# Nanobody variants against a Bradyrhizobium integrase

The target is a site-specific integrase/recombinase from Bradyrhizobium, possibly a single domain of it.

Target sequence: MILTDRLCEKRVAQRTKFYDRKCPGLYVSITAAGVATFSFKFTDRQTGKQRTGWLGIYNPETFTVEDARSKVYGLKAMGARPWPRPSATRRL

Starting nanobody, numbered sequentially along the chain: QLQLVESGGGLVQAGGSMRLSCAASGTIEYYFMGWHRQAPGKQRELVAKIFLFTIHYDDSVKGRFTISRDNTKNTVYLQMNSLKVEDTAVYYCAAQPLFGEGWDYWGQGTQVTVSS

Structure prediction before any mutation:
């Protein structure tokens, strides 16, 4: 299906994933509590394994479907590097 | 490590205009860039952000503020028009990598004061 902001605002009975036809590898996972989380599924070129990376949580004012698509397009333009690890540890 | 430095803040009368700049120490082409602000006694809030081909504004600044970027100068701008007293705050430039949701790099901030 083509993802929309309205889809991300729907309630579901159980956690459900919806893949975006417009942006391959992008999906949203919606929980029964109504939390919609975007992820990008890709194949790691070095290992051949499927990988999934977190892009953000849907928010109609700060992180929309189009923002999630922009992140995926940027990642693809960078040559699909592996998911970065969390930032370095804090001082001391 | 990306360093960000804001400039262009100062004192301006209500109804006036001001342009903020954020100079980065390296390429910003693959970062989502944002402007945040924090008024005294309030929580820091996102004002505007620019992704590769999408732009977002907080409802309180729509139609008055414009975010833009110049990748050749590694600089992000915030054009602020029709300024109001409630726009008074410290304005911060921030950068978010493509993976994850965090704003990992922050400038020191520039004060914007709007007088009536």
């Amino acid at each position: 299906m083509i993802l929309t902001d309205r889809l991300c605002e729907k309630r579901v009975a159980q956690r459900t994933k919806f893949y975006d036809r417009k942006c391959p590898g992008l999906y949203v996972s919606i929980t029964a509590a109504g939390v919609a989380t975007f992820s990008f599924k890709f194949t790691d070129r070095q290992t051949g394994k499927q990988r999934t990376g977190w892009l953000g949580i849907y928010n109609p004012e700060t992180f929309t479907v189009e923002d999630a698509r922009s992140k995926v397009y940027g990642l693809k333009a960078m040559g699909a590097r592996p998911w970065p690890r969390p930032s370095a540890t804090r001082r001391l | 490590q990306l360093q960000l430095v804001e400039s262009g803040g100062g004192l301006v009368q209500a109804g006036g205009s001001m342009r903020l700049s954020c100079a980065a120490s390296g390429t910003i082409e693959y970062y989502f860039m944002g402007w945040h602000r924090q008024a005294p006694g309030k929580q820091r809030e996102l004002v505007a952000k620019i992704f590769l081909f999408t732009i977002h504004y907080d409802d309180s600044v729509k139609g008055r503020f414009t975010i833009s970027r110049d990748n050749t100068k590694n600089t992000v701008y915030l054009q602020m028009n029709s300024l109001k007293v409630e726009d008074t705050a410290v304005y911060y430039c921030a950068a978010q990598p493509l993976f994850g949701e965090g704003w990992d790099y922050w400038g020191q901030g520039t004060q914007v004061t709007v007088s009536s």

All structures and binding outcomes here are computed predictions, and none has been measured.

## Step 1: E101I

The first change replaces glutamate with isoleucine in the binder's CDR3. The starting design has no reliable pose, so E101 has no contacts to assign. Once E101I is introduced, the nanobody becomes a tighter predicted binder, and this variant becomes the parent, the design on which further changes are made. I101 rests against target W54, G56, I57 and R91. The gain may come from this packing or from shedding a charge that is costly to bury.

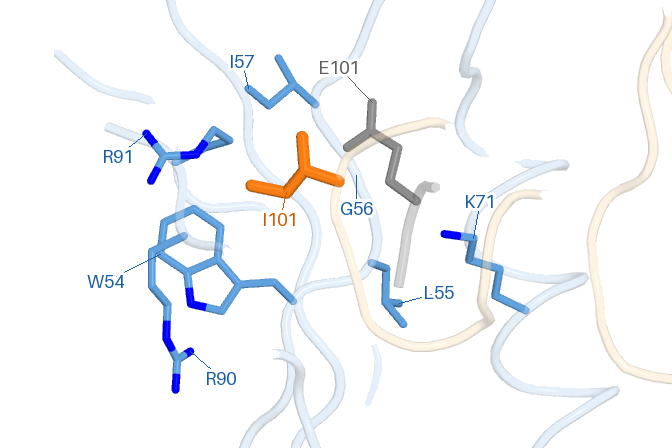
E101I near target W54, G56, I57 and R91, with the old side chain gray, the new one orange and target residues blue. In every panel, a dashed line is a polar contact in that particular model; only those that persist from model to model count as bonds in the text.

## Step 2: G102D

Binder G102, next along CDR3, has no consistent contact with the target. With G102D in place, the binder is predicted to fall far short of the parent, so glycine stays. The variant has no dependable pose. Lost contacts cannot explain this; the loop may need glycine's flexibility or tolerate a negative charge poorly.

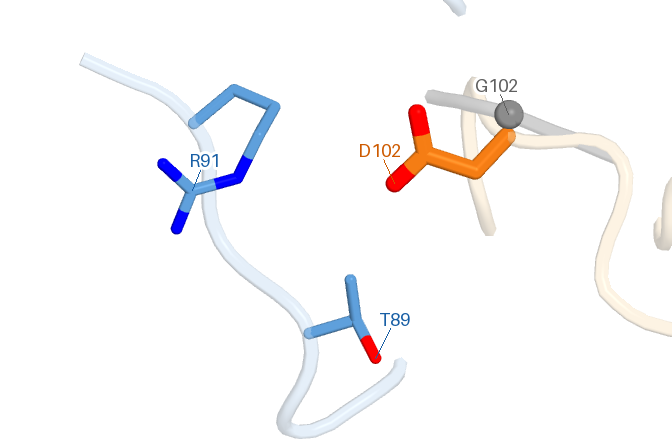
G102D laid onto the parent's pose, beside target T89 and R91.

## Step 3: G100P

The backbone of CDR3 residue G100 hydrogen bonds to target K71 and to the backbone of target W54. Introducing G100P sharply lowers predicted affinity, and the change is dropped. The binder's placement becomes uncertain. Proline lacks an amide hydrogen and restricts backbone angles, either of which could spoil pairing with the target strand.

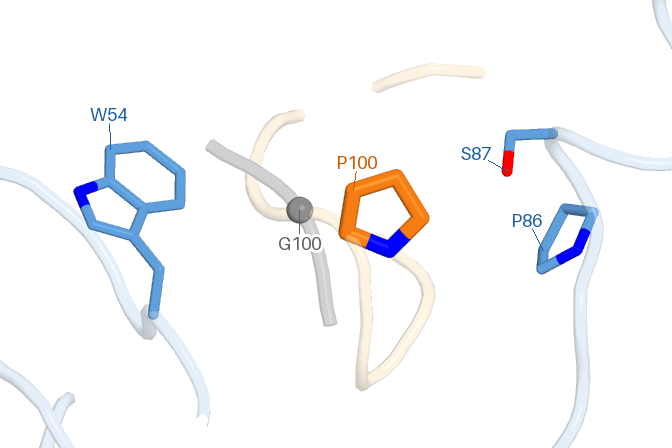
G100P with target W54, P86 and S87.

## Step 4: Y30L

In CDR1, Y30 lies against G74, A77 and M78 of the target helix and hydrogen bonds to the A77 backbone. The Y30L mutant looks like a large step backward in predicted binding, and tyrosine is kept. No clear pose emerges. Leucine is hydrophobic but shorter, and probably cannot replace the ring and its hydroxyl.

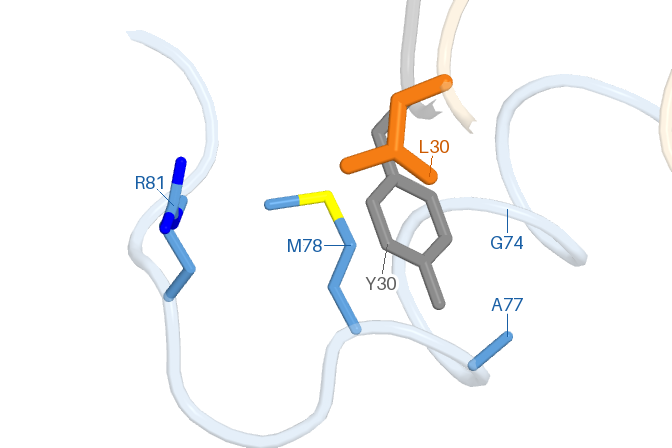
Y30L with target G74, A77, M78 and R81.

## Step 5: P97W

P97 in CDR3 hydrogen bonds through its backbone to target K71. Next to the parent, the P97W variant is predicted to bind far worse and is set aside. Its contacts cannot be trusted. Proline may hold the loop in a shape that presents this backbone, and tryptophan's bulk could add to the disruption.

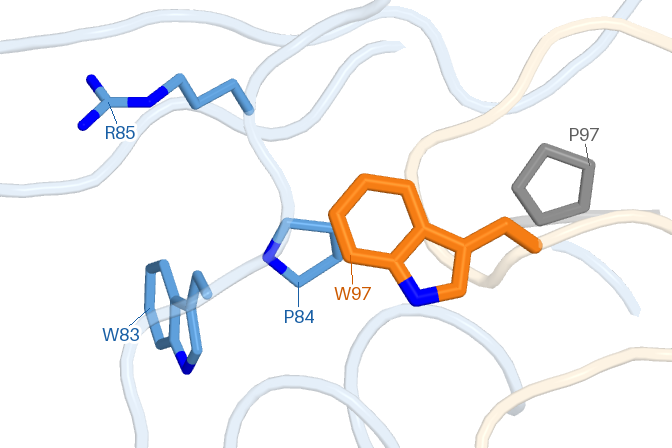
P97W laid onto the parent's pose, near target W83, P84 and R85.

## Step 6: Q96V

Binder Q96, also in CDR3, lies along target K71 and hydrogen bonds to it. What Q96V does to predicted binding is reduce it greatly, so the parent stands. The variant finds no settled position. Valine's short, nonpolar side chain cannot form that hydrogen bond, a likely source of the loss.

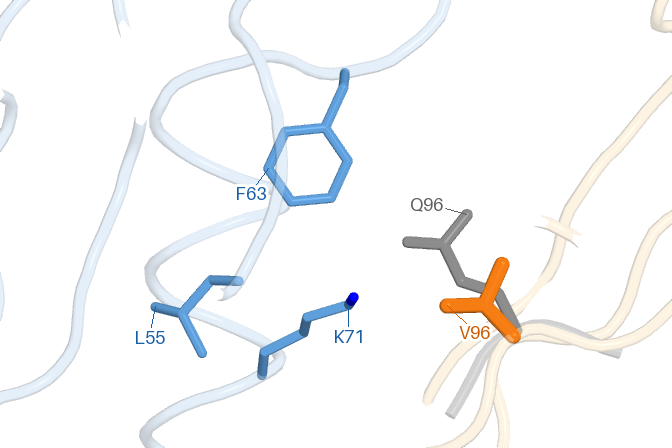
Q96V overlaid on the parent's pose, with target L55, F63 and K71.

## Step 7: Y30N

This change puts a small amide in place of binder Y30, which covers target G74, A77 and M78. Once Y30N is introduced, the nanobody becomes a weaker predicted binder, and Y30 remains. The pose is again uncertain, though the loss is milder than with leucine. Both results suggest that tyrosine's reach and flat ring matter.

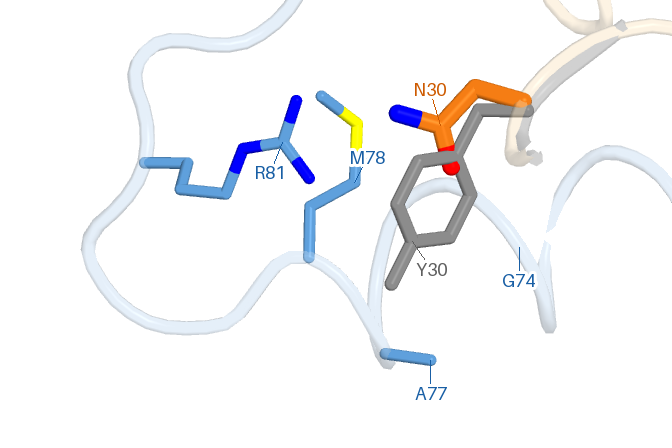
Y30N laid onto the parent's pose, with target G74, A77, M78 and R81.

## Step 8: F32N

F32 in CDR1 sits against D67, S70 and K71 on the target helix. With F32N in place, the modelled binder badly underperforms the parent, and the change is rejected. No reliable complex results. Although these target residues are polar, their carbon atoms offer a surface that a ring probably covers better than asparagine.

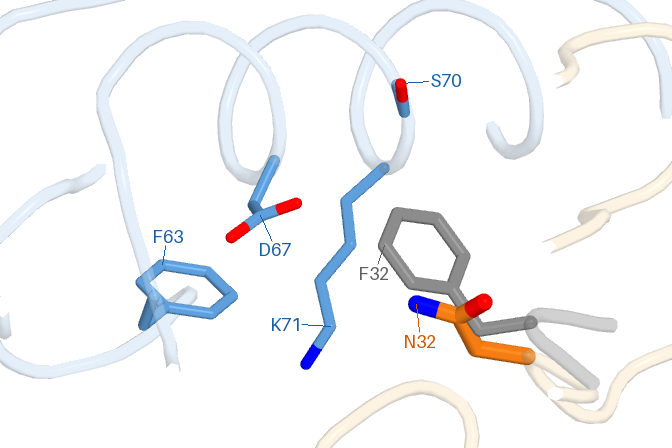
F32N with target F63, D67, S70 and K71.

## Step 9: F32W

Here a larger aromatic replaces binder F32 against target D67, S70 and K71. Introducing F32W steeply lowers predicted affinity, so phenylalanine stays. The variant lacks a well-defined pose. Aromatic character alone seems insufficient, and the indole may be too big for the space.

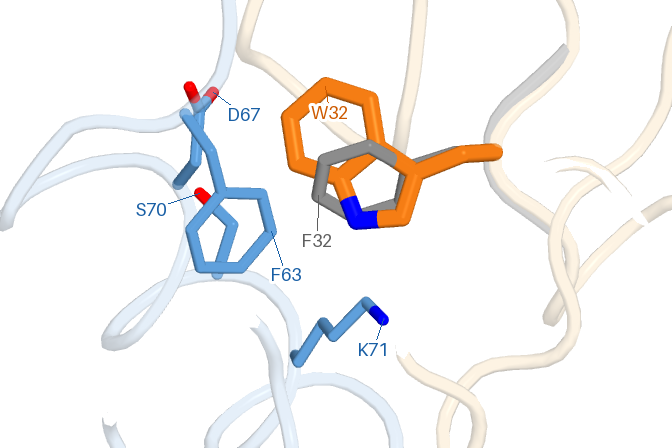
F32W overlaid on the parent's pose, with target F63, D67, S70 and K71.

## Step 10: F99G

F99 in CDR3 nestles among target F40, F42, G53, L55, L75, P84 and P86. The F99G mutant looks like a major setback for predicted binding and is not kept. Its position on the target is unresolved. Removing the side chain presumably empties this hydrophobic pocket and loosens the loop as well.

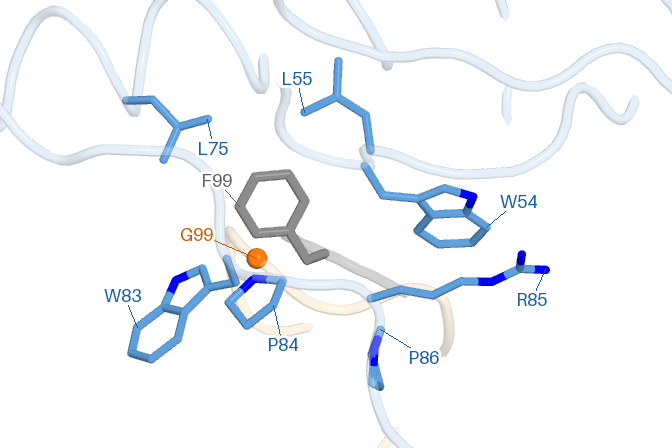
F99G with target L55, L75, W83, P84 and P86.

## Step 11: F51Y

In CDR2, F51 touches target S70 and G74. Next to the parent, the F51Y variant is predicted to bind about equally well, and the parent is retained. Y51 meets the same residues, while binder Y30 gains a hydrogen bond to target R81. Neither that bond nor the added hydroxyl seems to bring a net benefit.

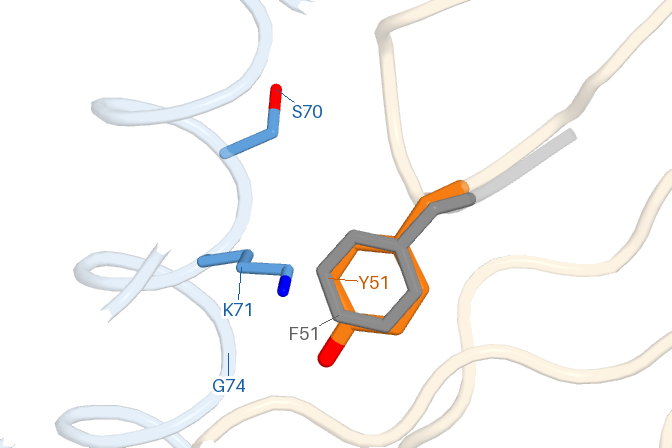
F51Y with target S70, K71 and G74.

## Step 12: L98I

L98 in CDR3 leans on K71, G74 and L75 of the target helix. The predicted effect of L98I is a large reduction in binding, so leucine stays. No trustworthy pose remains. The two side chains are isomers, which points to shape: branching nearer the backbone may keep isoleucine from fitting the helix.

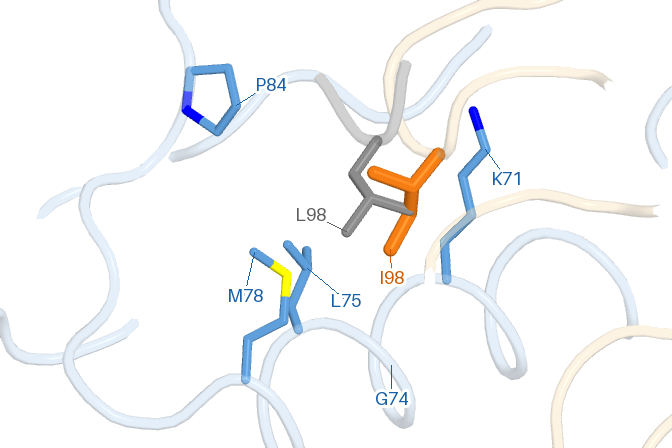
L98I with target K71, G74, L75, M78 and P84.

## Step 13: F99H

Histidine now replaces binder F99 in the pocket that includes target F40, L55, L75 and P84. Once F99H is introduced, the nanobody is expected to bind more weakly, and the change is discarded. The pose is uncertain, but the penalty is smaller than with glycine. A ring may fill some of the space, although a polar one probably suits these oily surroundings poorly.

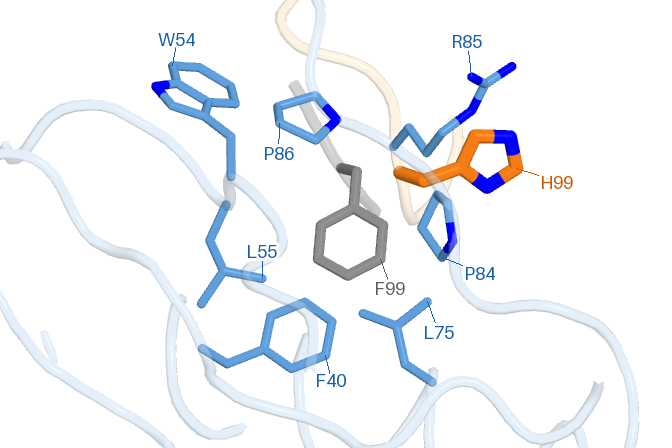
F99H with target F40, L55, L75, P84 and P86.

## Step 14: K49Q

K49 in CDR2 forms a salt bridge with target D67 and a hydrogen bond to the backbone of target T62. With K49Q in place, the binder is predicted to trail the parent by a wide margin, so lysine is kept. The variant cannot be placed with confidence. Glutamine can still donate hydrogen bonds, making the lost charge and shorter reach the likely causes.

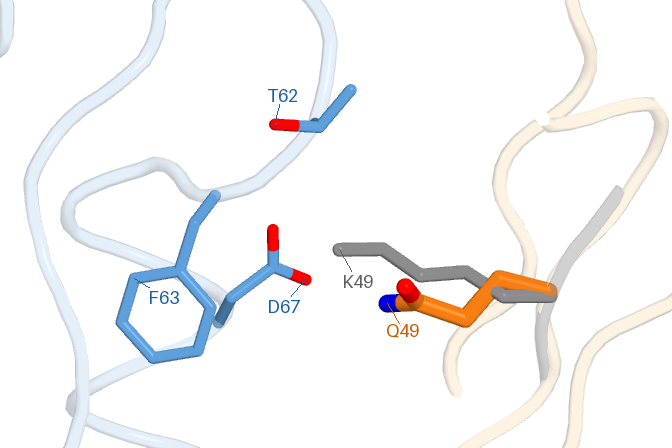
K49Q laid onto the parent's pose, with target T62, F63 and D67.

## Step 15: F32Y

This change adds a hydroxyl to binder F32, the ring against target D67, S70 and K71. Introducing F32Y greatly lowers predicted affinity, and the parent is unchanged. There is no dependable pose to inspect. The hydroxyl may be crowded or buried without a partner; together with the asparagine and tryptophan results, this suggests a site closely fitted to phenylalanine.

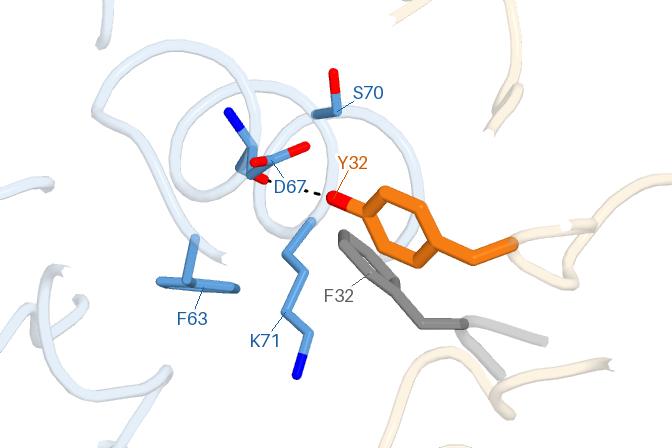
F32Y with target F63, D67, S70 and K71.

## Step 16: T54S

Binder T54 in CDR2 hydrogen bonds to target S70. In the prediction, the T54S mutant looks like a long step backward, and threonine stays. The binding geometry becomes unclear. Serine keeps the hydroxyl, so the hydrogen bond alone does not explain the result. Threonine's methyl may orient that group or supply packing of its own.

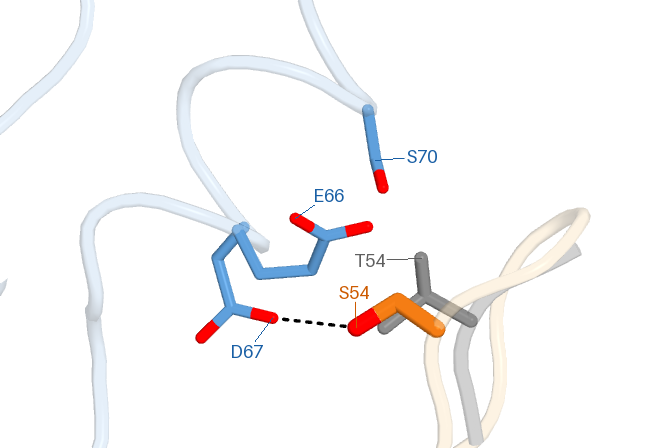
T54S with target E66, D67 and S70.

## Step 17: F51L

Leucine replaces the ring of binder F51, which touches target S70 and G74. Next to the parent, the F51L variant is predicted to bind better, making E101I+F51L the new parent. L51 keeps the contact with target S70 and meets K71 in place of G74. Since tyrosine only matches phenylalanine, a smaller, branched side chain may fit this stretch of helix more comfortably than either ring.

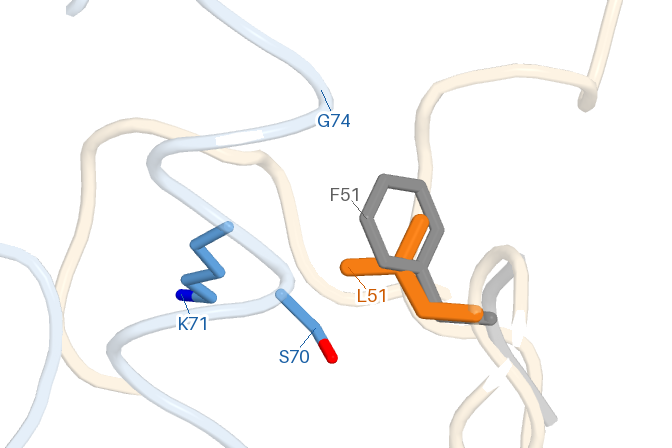
F51L with target S70, K71 and G74.

## Step 18: I101G

In the parent, CDR3 residue I101 rests on target W54, G56 and I57. What I101G does to predicted binding is improve it, and glycine is carried forward alongside L51. G101 only grazes target W54, L55, G56 and K71, so added packing does not explain the gain. Glycine may let the loop settle more easily against the target strand. This also suggests that E101I helps more by removing glutamate than by adding a hydrophobic group.

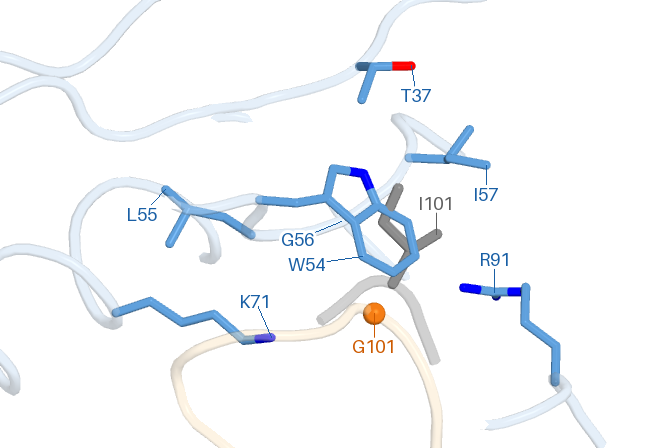
I101G with target W54, L55, G56, I57 and K71.

## Step 19: P97L

Leucine replaces binder P97, whose backbone hydrogen bonds to target K71. Once P97L is introduced, the nanobody becomes a weaker predicted binder, so proline stays. L97 preserves the hydrogen bond and adds contact with target P86, so the contacts do not account for the loss. As with tryptophan, the likely cost is giving up proline's constraint on the loop.

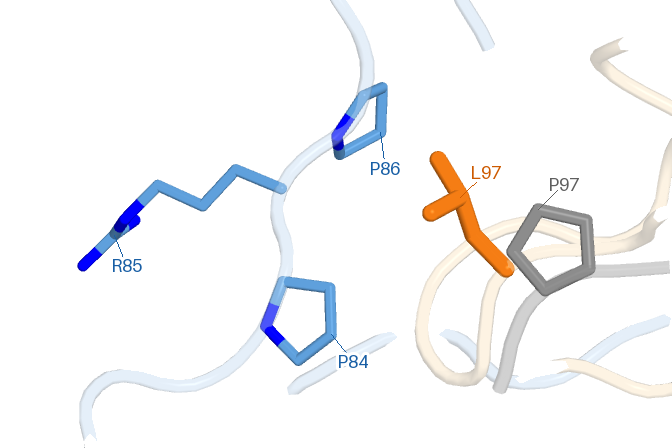
P97L with target P84, R85 and P86.

## The final design: F51L+E101G

The best design is the variant from step 18, which differs from the start by F51L+E101G. It is predicted to bind far better than the start, with moderate confidence in the modelled interface.

Final sequence: QLQLVESGGGLVQAGGSMRLSCAASGTIEYYFMGWHRQAPGKQRELVAKILLFTIHYDDSVKGRFTISRDNTKNTVYLQMNSLKVEDTAVYYCAAQPLFGGGWDYWGQGTQVTVSS

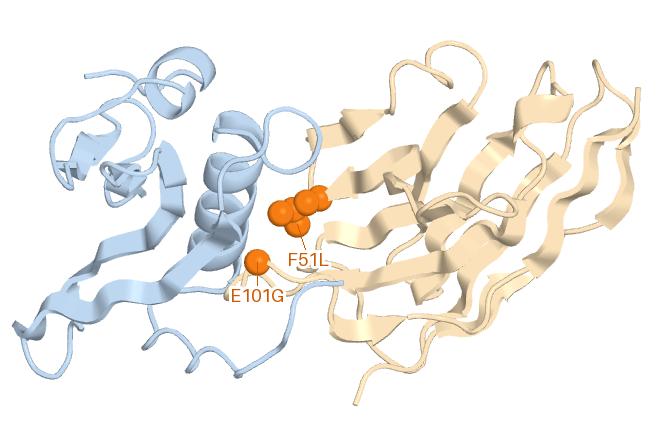
The whole final complex, with the target pale blue, the binder pale orange and the F51L+E101G positions as orange spheres.

## What this target wants from a binder

The predictions favor a binder that covers the target helix from E66 to M78 and surrounds its K71. That lysine hydrogen bonds to binder Q96 and to the backbones of P97, L98 and G100. Binder G100 also pairs with the target strand at W54, while F99 supplies a large nonpolar ring to the pocket around target L55, L75, W83 and P84.

Along the helix, the preferred binder side chains are tyrosine at 30, phenylalanine at 32, and leucine at 51 and 98. The polar anchors are glutamine at 96, a positive lysine at 49 facing target D67, and threonine at 54 facing target S70. Binder L46, L52 and H56 also touch the target, but their preferences are untested.

In CDR3, the predictions favor proline at 97 and glycine from 100 to 102, probably for the backbone shapes they allow. They disfavor acidic residues at 101 or 102, proline at 100, and a small or polar residue at 99. Seemingly conservative swaps deserve caution too, since F32Y, T54S and L98I each carry a large predicted cost. The predicted gains come at 51 and 101, where the best residue tried is also the smallest.